The target is a YopX protein domain-containing protein from Bacillus.

Target sequence: MREIKFRAWVLQDEVDGEYIAAEYMEDDVESFHDPLYEHKQGNIVLMQFIEQKDSDGNEIYEGDVVTWYNPMIETGERMTGVVVYDTKQATYKKCPINLYKANAGDGGYTGFEFRWYDNVKVLGNIYENPELLQNQTK

Starting minibinder: SNLTPREEFIRGHTRFFRRLGIPVDQDLLNSADFYLEDMSDAEIEQEVEEMYADPIVQAVLSRQ

Modelled complex:
Amino acid sequence: MREIKFRAWVLQDEVDGEYIAAEYMEDDVESFHDPLYEHKQGNIVLMQFIEQKDSDGNEIYEGDVVTWYNPMIETGERMTGVVVYDTKQATYKKCPINLYKANAGDGGYTGFEFRWYDNVKVLGNIYENPELLQNQTK
Amino acid sequence: SNLTPREEFIRGHTRFFRRLGIPVDQDLLNSADFYLEDMSDAEIEQEVEEMYADPIVQAVLSRQ
């Protein structure tokens, strides 16, 4: 059976009938009364589990920042990118950081297909670790 | 043959990374285990066949 689950980045949290600004990851999306409504209102960002684990056994979600081997590049070199959904090819891709930033909110992301030889490692995600999008550290 | 499908996959996985010049340590072997963890022997046999049919894998394994 395919495992369908989500995590949510909470932007607006309802406390005593009022929405207040928030910034936290909620792994138990089923605890929301109506997660689809909250998503449609922009109060949360839903991120889907892509049904794969990284090389350390961590579950990979949409929005994760990952590294992987590209065998067509110099030996031992790893790329870094964001896990995205490619709507044109209907599959999850690893989108290099610079390409992800250039596509900033336009949708239609693409990137590299997930392959067994990737040796993926999750570094964090774009919401909890926005510094990872600045990947050109000195 | 004498190798299980899992052992055949691990052999190909090991050859691939050695040809890339990447040391095959326990961390890399563990990553193969996670990839295969929910697969039946028949599914792993198919993965091995697809591994050796992949042009990228063929190119890497043909390196000196």
């Amino acid at each position: 059976m395919r495992e369908i689950k989500f995590r949510a980045w909470v932007l607006q949290d309802e406390v005593d009938g009022e929405y207040i600004a928030a910034e936290y990851m909620e792994d138990d999306v089923e605890s929301f009364h109506d997660p689809l409504y909250e998503h449609k209102q922009g109060n949360i960002v839903l991120m889907q589990f892509i049904e794969q684990k990284d090389s350390d056994g961590n579950e990979i979600y949409e929005g994760d920042v990952v590294t992987w081997y590209n065998p067509m590049i110099e030996t031992g070199e790893r790329m870094t990118g964001v896990v995205v959904y490619d709507t044109k090819q209907a599959t999850y891709k690893k989108c290099p950081i610079n390409l992800y930033k250039a596509n900033a909110g336009d949708g239609g992301y693409t990137g590299f297909e997930f392959r067994w030889y990737d040796n993926v490692k999750v570094l964090g995600n774009i919401y909890e670790n926005p510094e990872l999008l600045q990947n050109q550290t000195k | 043959s004498n190798l299980t499908p899992r052992e055949e996959f691990i052999r190909g996985h090991t050859r691939f990374f050695r040809r890339l010049g990447i040391p095959v340590d326990q961390d890399l072997l563990n990553s193969a285990d996670f990839y295969l963890e929910d697969m039946s022997d028949a599914e792993i046999e198919q993965e091995v066949e697809e591994m050796y049919a992949d042009p990228i894998v063929q190119a890497v394994l043909s390196r000196q």

All structures and binding effects here are model predictions, and experiments might disagree.

## Trial 1: E45A/I56V

What happens when the binder's E45 in helix 3 and I56 in helix 4 both get smaller? The predicted effect is positive, and E45A/I56V becomes the parent sequence. Position 45 has no steady contact with the target before or after. V56 rests against the target's P71, M72 and Y117, just as isoleucine does, so a shorter branched side chain seems sufficient. The contacts don't explain the gain, and either swap could be responsible.

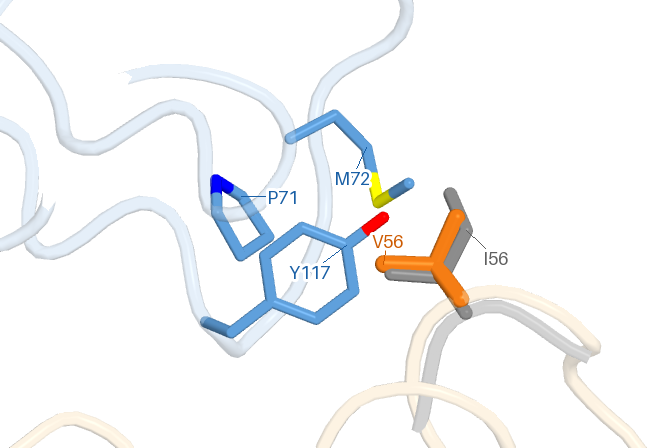
I56V beside the target's P71, M72 and Y117, with the old side chain in gray, the new one in orange and target residues in blue. Here and below, any dashes link polar atoms that lie close in one sampled model; a bond that most other predictions lack is treated as absent in the text.

## Trial 2: Y35F

Does the tyrosine at position 35 of helix 2 need its hydroxyl? Y35F ranks worse and is dropped. Both rings lie against the target's W116, so the contacts offer no explanation. The hydroxyl may suit a partly exposed spot, or help the binder hold its shape.

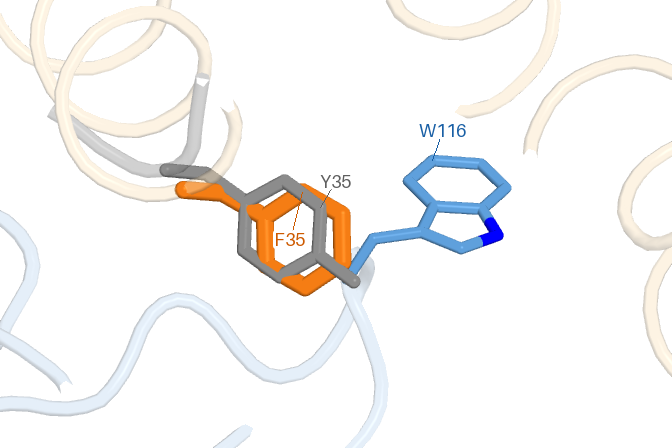
Y35F next to the target's W116.

## Trial 3: L28S/F34R/V56Y

How does L28S/F34R/V56Y, spanning helices 2 and 4, compare with the parent sequence? It is predicted to diminish binding and is set aside. S28 only grazes the target's N119, where leucine packs. R34 keeps the target's S55 and G57 but loses D56, despite their opposite charges. Y56 gives up packing on the target's P71 and M72 while hydrogen bonding to the P71 backbone.

Elsewhere, the binder's R63 gains a salt bridge to the target's E74, but its F16 and L20 leave P71 and its V57 leaves W116. The new polar contacts apparently cannot repay the lost packing.

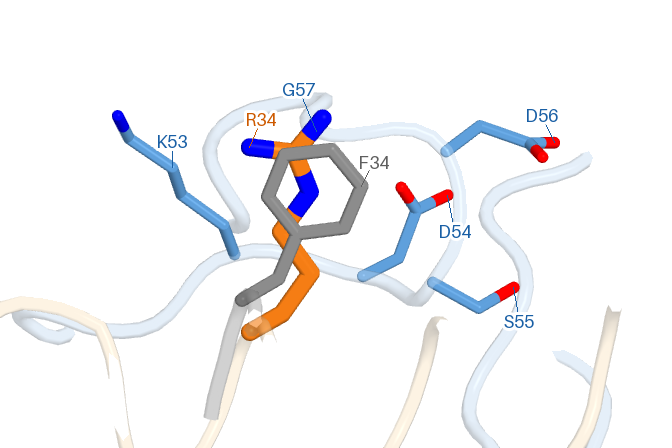
F34R beside the target's K53 to G57 loop.

## Trial 4: F17L

Can leucine stand in for phenylalanine at position 17 of helix 1? F17L is predicted to be very harmful, so F17 stays. Its ring sits against the target's Y69 and Y117, whereas L17 meets the target's P35 in a different binding pose. Being hydrophobic is probably not enough here, as those tyrosines seem to call for a broad, flat partner.

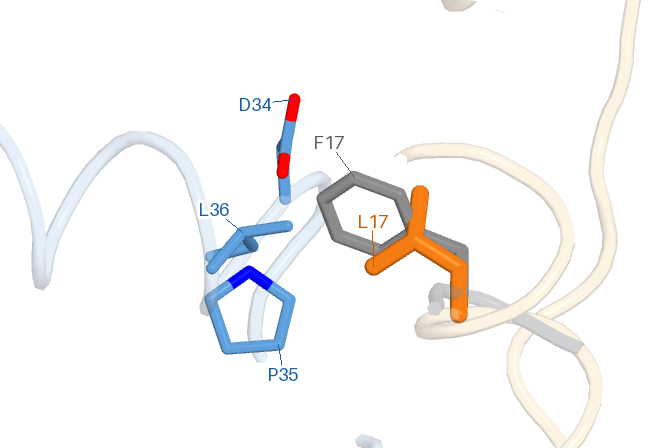
F17L near the target's D34, P35 and L36, with the old binder laid onto the new pose.

## Trial 5: F16K

What about a lysine one position earlier? F16K ranks worse and is not kept. F16 nestles among the target's P71, W116 and Y117, while K16 merely brushes M72. The binder shifts, with its F17 and I22 leaving the target's Y69 and its L20 moving from P71 to M72. F17 settles on M72 and W116. A charged, flexible chain is likely a poor match for this ring-lined patch.

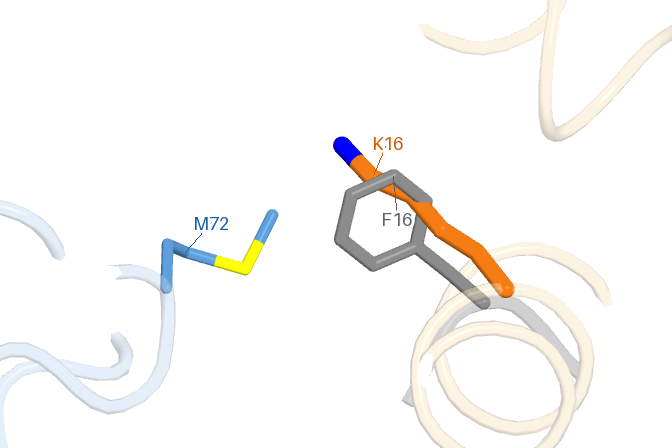
F16K near the target's M72, with the old binder laid onto the new pose.

## Trial 6: D54W

What does tryptophan do in the binder's loop between helices 3 and 4? The predicted effect of D54W is negative, and the parent sequence stands. The binder's D54 forms a salt bridge with the target's R115, but W54 finds no lasting partner. The pose shifts too, and the binder's F16 trades the target's P71, W116 and Y117 for M72. A bulky loop residue may be unsettling the interface well beyond its own position.

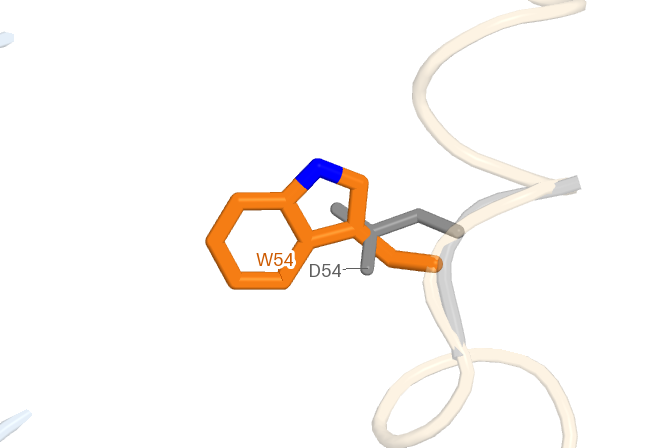
D54W with the old binder laid onto the new pose, where no target residue is close enough to be drawn.

## Trial 7: L28W/D54E

How do a larger residue in helix 2 and a longer acid in that loop work together? L28W/D54E ranks far worse and is discarded. In the parent sequence, L28 lies against the target's N119 and the binder's D54 pairs with the target's R115. The variant cannot be placed on the target with confidence. Since glutamate preserves the charge, crowding by W28 is a plausible cause, though the swaps are not tested separately.

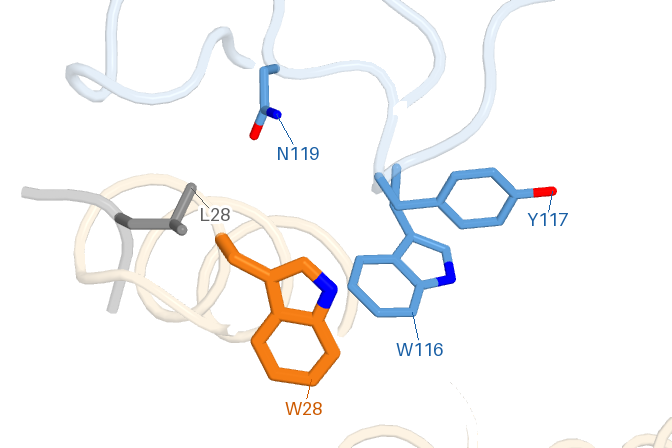
L28W with the target's W116, Y117 and N119.

## Trial 8: H13M

Is methionine a suitable replacement for the histidine in helix 1? H13M is predicted to boost binding and joins the parent sequence. Both residues pack against the target's W116, so the gain may lie in the quality of that contact. Methionine is flexible and nonpolar, and can mold itself to a tryptophan ring without burying histidine's polar nitrogens.

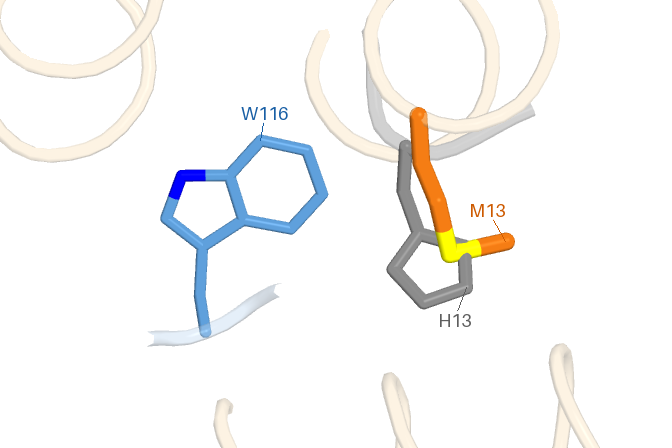
H13M against the target's W116.

## Trial 9: R18N/L20M/F34Y

What comes of R18N/L20M/F34Y, with changes in helices 1 and 2? The combination is predicted to be helpful, and all three swaps carry forward. Position 18 makes no consistent target contact either way, and M20 takes over leucine's place on the target's P71. Y34 still covers the target's K53, S55 and G57, though no longer D56. A hydroxyl could suit that polar loop, but the contacts change little and no single swap can take the credit.

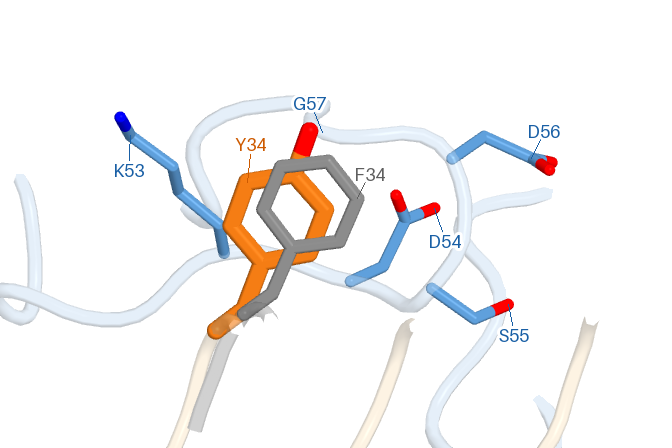
F34Y along the target's K53 to G57 loop.

## Trial 10: D27E/Y35F/M51G

How does the binder respond to D27E/Y35F/M51G in helices 2 and 3? The predicted effect is strongly negative, and none of the swaps is kept. The binder's D27 normally hydrogen bonds to the target's S55 and N119 and forms a salt bridge with K121, despite the like charge of the target's D56 nearby. Y35 and M51 both lean on the target's W116.

The variant has no reliable pose. Glycine removes a packing side chain and tends to loosen helices, glutamate alters the acid's reach, and Y35F already ranks worse alone, so each may contribute.

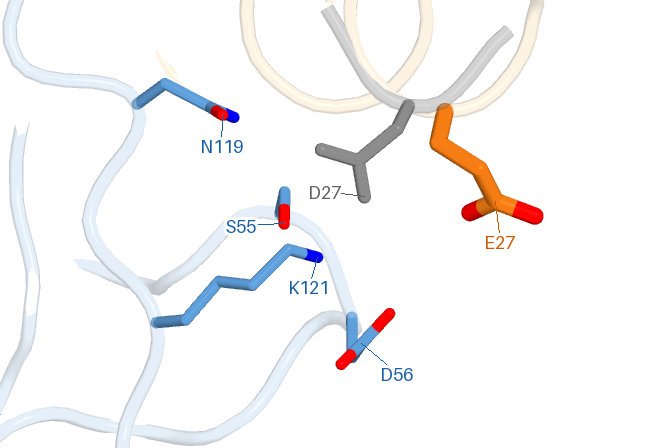
D27E near the target's S55, D56, N119 and K121, with the variant laid onto the earlier design's pose.

## Trial 11: D54W

Does D54W behave differently in the updated parent sequence? It ranks far worse here and is again left out. The binder's D54 now only skims the target's Y117, while W54 packs on R115 and the binder's R63 gains contact with the target's E74. These added contacts don't account for the result, and this time there is no salt bridge to lose. Perhaps the loop itself prefers a small polar residue.

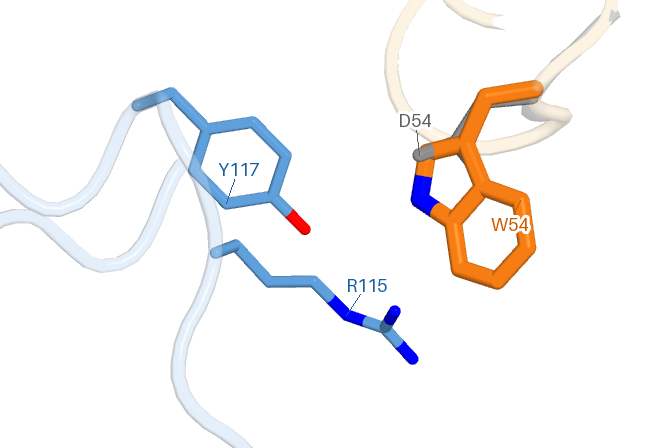
D54W with the target's R115 and Y117.

## Trial 12: L28P/Y34M

Can helix 2 accommodate a proline and a methionine? L28P/Y34M is predicted to diminish binding sharply and is dropped. P28 loses leucine's contact with the target's N119, and M34 holds the target's K53 and S55 but not G57. The binder's D27 also loses its hydrogen bonds to S55 and N119. Proline may distort the helix right beside that aspartate, although the missing ring at 34 could matter too.

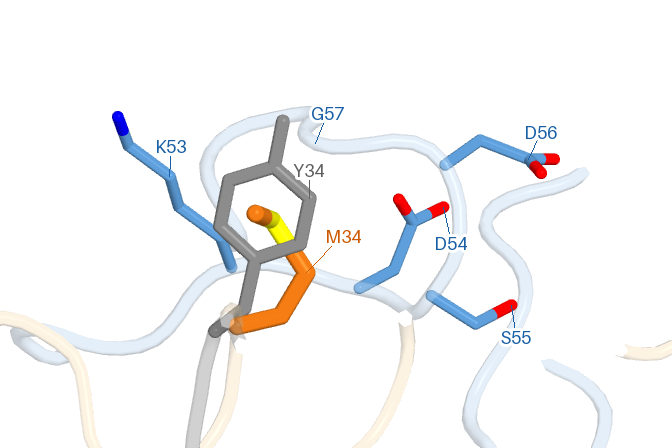
Y34M beside the target's K53 to G57 loop.

## Trial 13: N30H/S31N

What if two polar neighbors in helix 2 both grow? N30H/S31N ranks worse, leaving the parent sequence unchanged. Position 30 hardly reaches the target's S55 with either side chain. S31 hydrogen bonds to the target's N119, whereas N31 packs on S55 and N119 and bonds to the W116 backbone instead. Farther off, the binder's V56 loses the target's M72, which suggests that the larger residues nudge the fit.

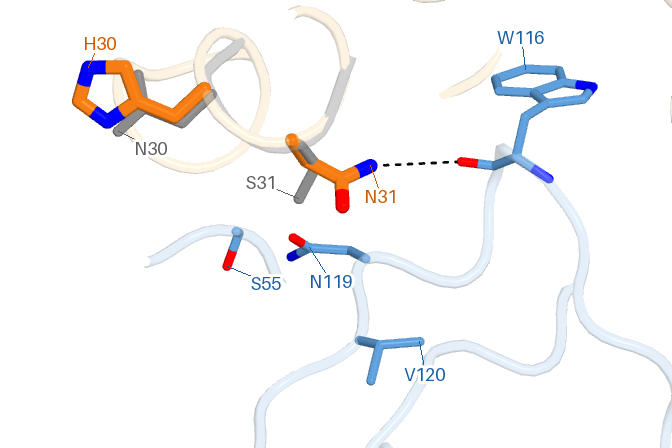
N30H/S31N with the target's S55, W116, N119 and V120.

## Trial 14: F16Q

Would a polar but uncharged residue do at position 16? F16Q is predicted to be very harmful and is not adopted. Without the phenyl ring against the target's P71, W116 and Y117, no dependable pose emerges. Taken with F16K, this suggests that the patch needs nonpolar packing and that lysine's charge is not the whole problem.

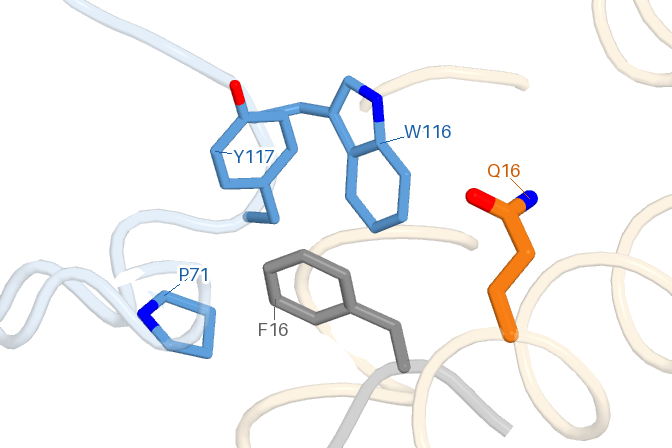
F16Q with the target's P71, W116 and Y117.

## Trial 15: F9L

How does leucine fare at position 9 of helix 1? F9L ranks far worse, so the phenylalanine remains. F9 touches the target's W116, which L9 does not steadily reach. The binder's S31 and Y35 pick up packing elsewhere, but its R63 loses a hydrogen bond to the target's P71 backbone. The ring's extra reach probably helps seat the binder around W116.

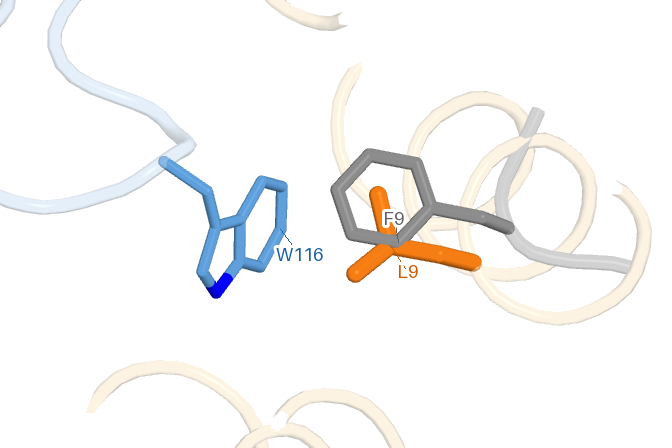
F9L near the target's W116.

## Trial 16: F16W/D27E

What happens when an aromatic residue and an acid each go up a size? F16W/D27E has a large negative predicted effect and is discarded. W16 keeps the target's P71, W116 and Y117. E27 retains the salt bridge to the target's K121 and stays near its D56, but loses the hydrogen bonds to S55 and N119.

Some packing appears elsewhere, while the binder's V56 loses M72 and its R63 loses the P71 backbone bond. Glutamate may be too long for the polar site, or tryptophan may wedge the surfaces apart.

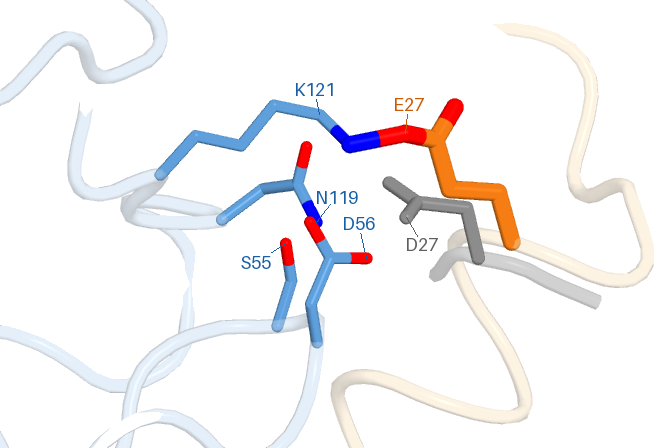
D27E among the target's S55, D56, N119 and K121.

## Trial 17: N30Y/Y35V

Can helix 2 gain a tyrosine at 30 and give one up at 35? N30Y/Y35V is predicted to be harmful and goes no further. Y30, like asparagine, scarcely meets the target's S55, and V35 still contacts W116. The binder's S31 and Y34 add packing on the target's S55 and D56, but D27 loses its bond to S55 and V56 loses M72. Valine, smaller and less suited to helices, may be a poor substitute, though Y30 could share the blame.

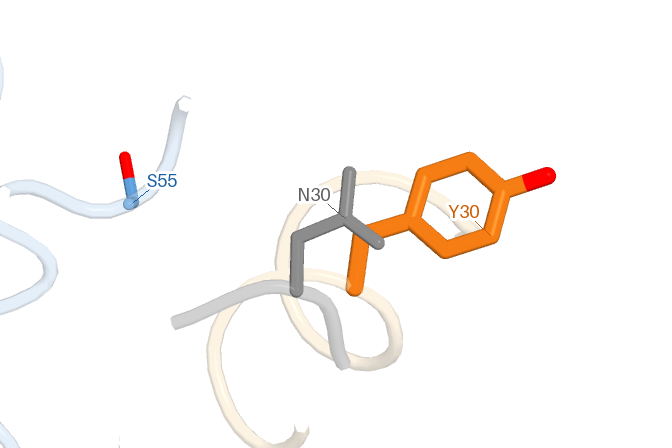
N30Y near the target's S55.

## Trial 18: F16Y/F17I/Y34F

How interchangeable are the binder's rings at 16, 17 and 34? F16Y/F17I/Y34F ranks far worse, and the parent sequence is retained. No trustworthy pose is found, so the old contacts with the target's P71, W116, Y117, Y69 and K53 to G57 loop cannot be compared. Since F34 is present in earlier well-placed designs, suspicion falls on helix 1, where I17 removes a ring and Y16 brings a hydroxyl to a nonpolar patch.

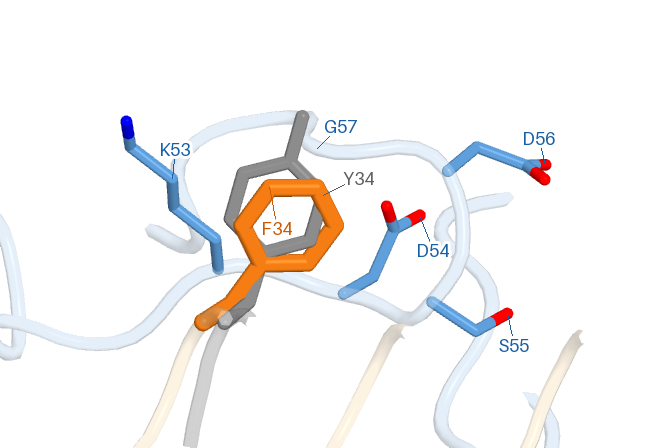
Y34F with the target's K53 to G57 loop.

## Trial 19: F17M/S31Y

What about trading a ring away in helix 1 and adding one in helix 2? F17M/S31Y is predicted to diminish binding greatly and is not kept. M17 holds the target's Y117 but loses Y69. Y31 exchanges serine's hydrogen bond to N119 for broad packing on the target's D54, S55, W116, D118, N119 and V120. Meanwhile the binder's D27 loses its bonds to S55 and N119, and Y34 leaves S55. The tyrosine seems to gain contact by displacing its neighbors, and the loss of F17 may add to the cost.

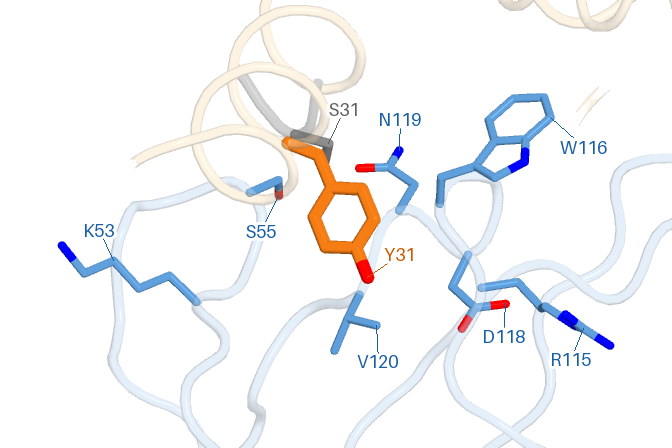
S31Y with the target's K53, S55, R115, W116, D118, N119 and V120.

## What this target wants

The best design carries H13M/R18N/L20M/F34Y/E45A/I56V. It ranks far better than the start and has a confidently predicted interface.

Its sequence: SNLTPREEFIRGMTRFFNRMGIPVDQDLLNSADYYLEDMSDAEIAQEVEEMYADPVVQAVLSRQ

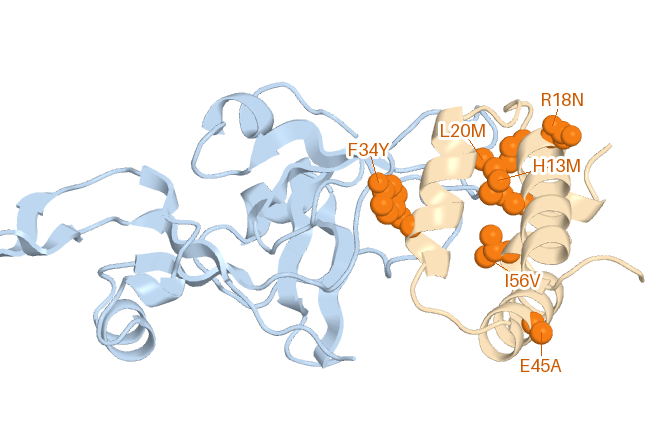
The whole final complex, with the target in pale blue, the binder in pale orange and side chains that differ from the start as orange spheres.

The predictions favor a close-fitting nonpolar surface over the target's W116, Y117, P71 and Y69. On the binder, that means phenylalanine at 9, 16 and 17, methionine at 13 and tyrosine at 35, supported by M20, I22, M51, V56 and V57. R63 adds a hydrogen bond to the target's P71 backbone.

Along helix 2, they favor short polar side chains, with D27 meeting the target's S55, N119 and K121, and S31 bonding to N119. The binder's L28 packs alongside, Y34 covers the target's K53 to G57 loop, and E37 pairs with K53. Much of the evidence here comes from combined swaps, so individual preferences are less certain.

The predictions argue against polar residues at binder position 16, leucine at 9 or 17, and tryptophan at 54. More tentatively, they disfavor larger side chains at 27 and 31, and proline or glycine within the contacting helices. Extra contacts alone are a poor guide, since the designs that rank better keep the existing fit and refine it with modest swaps.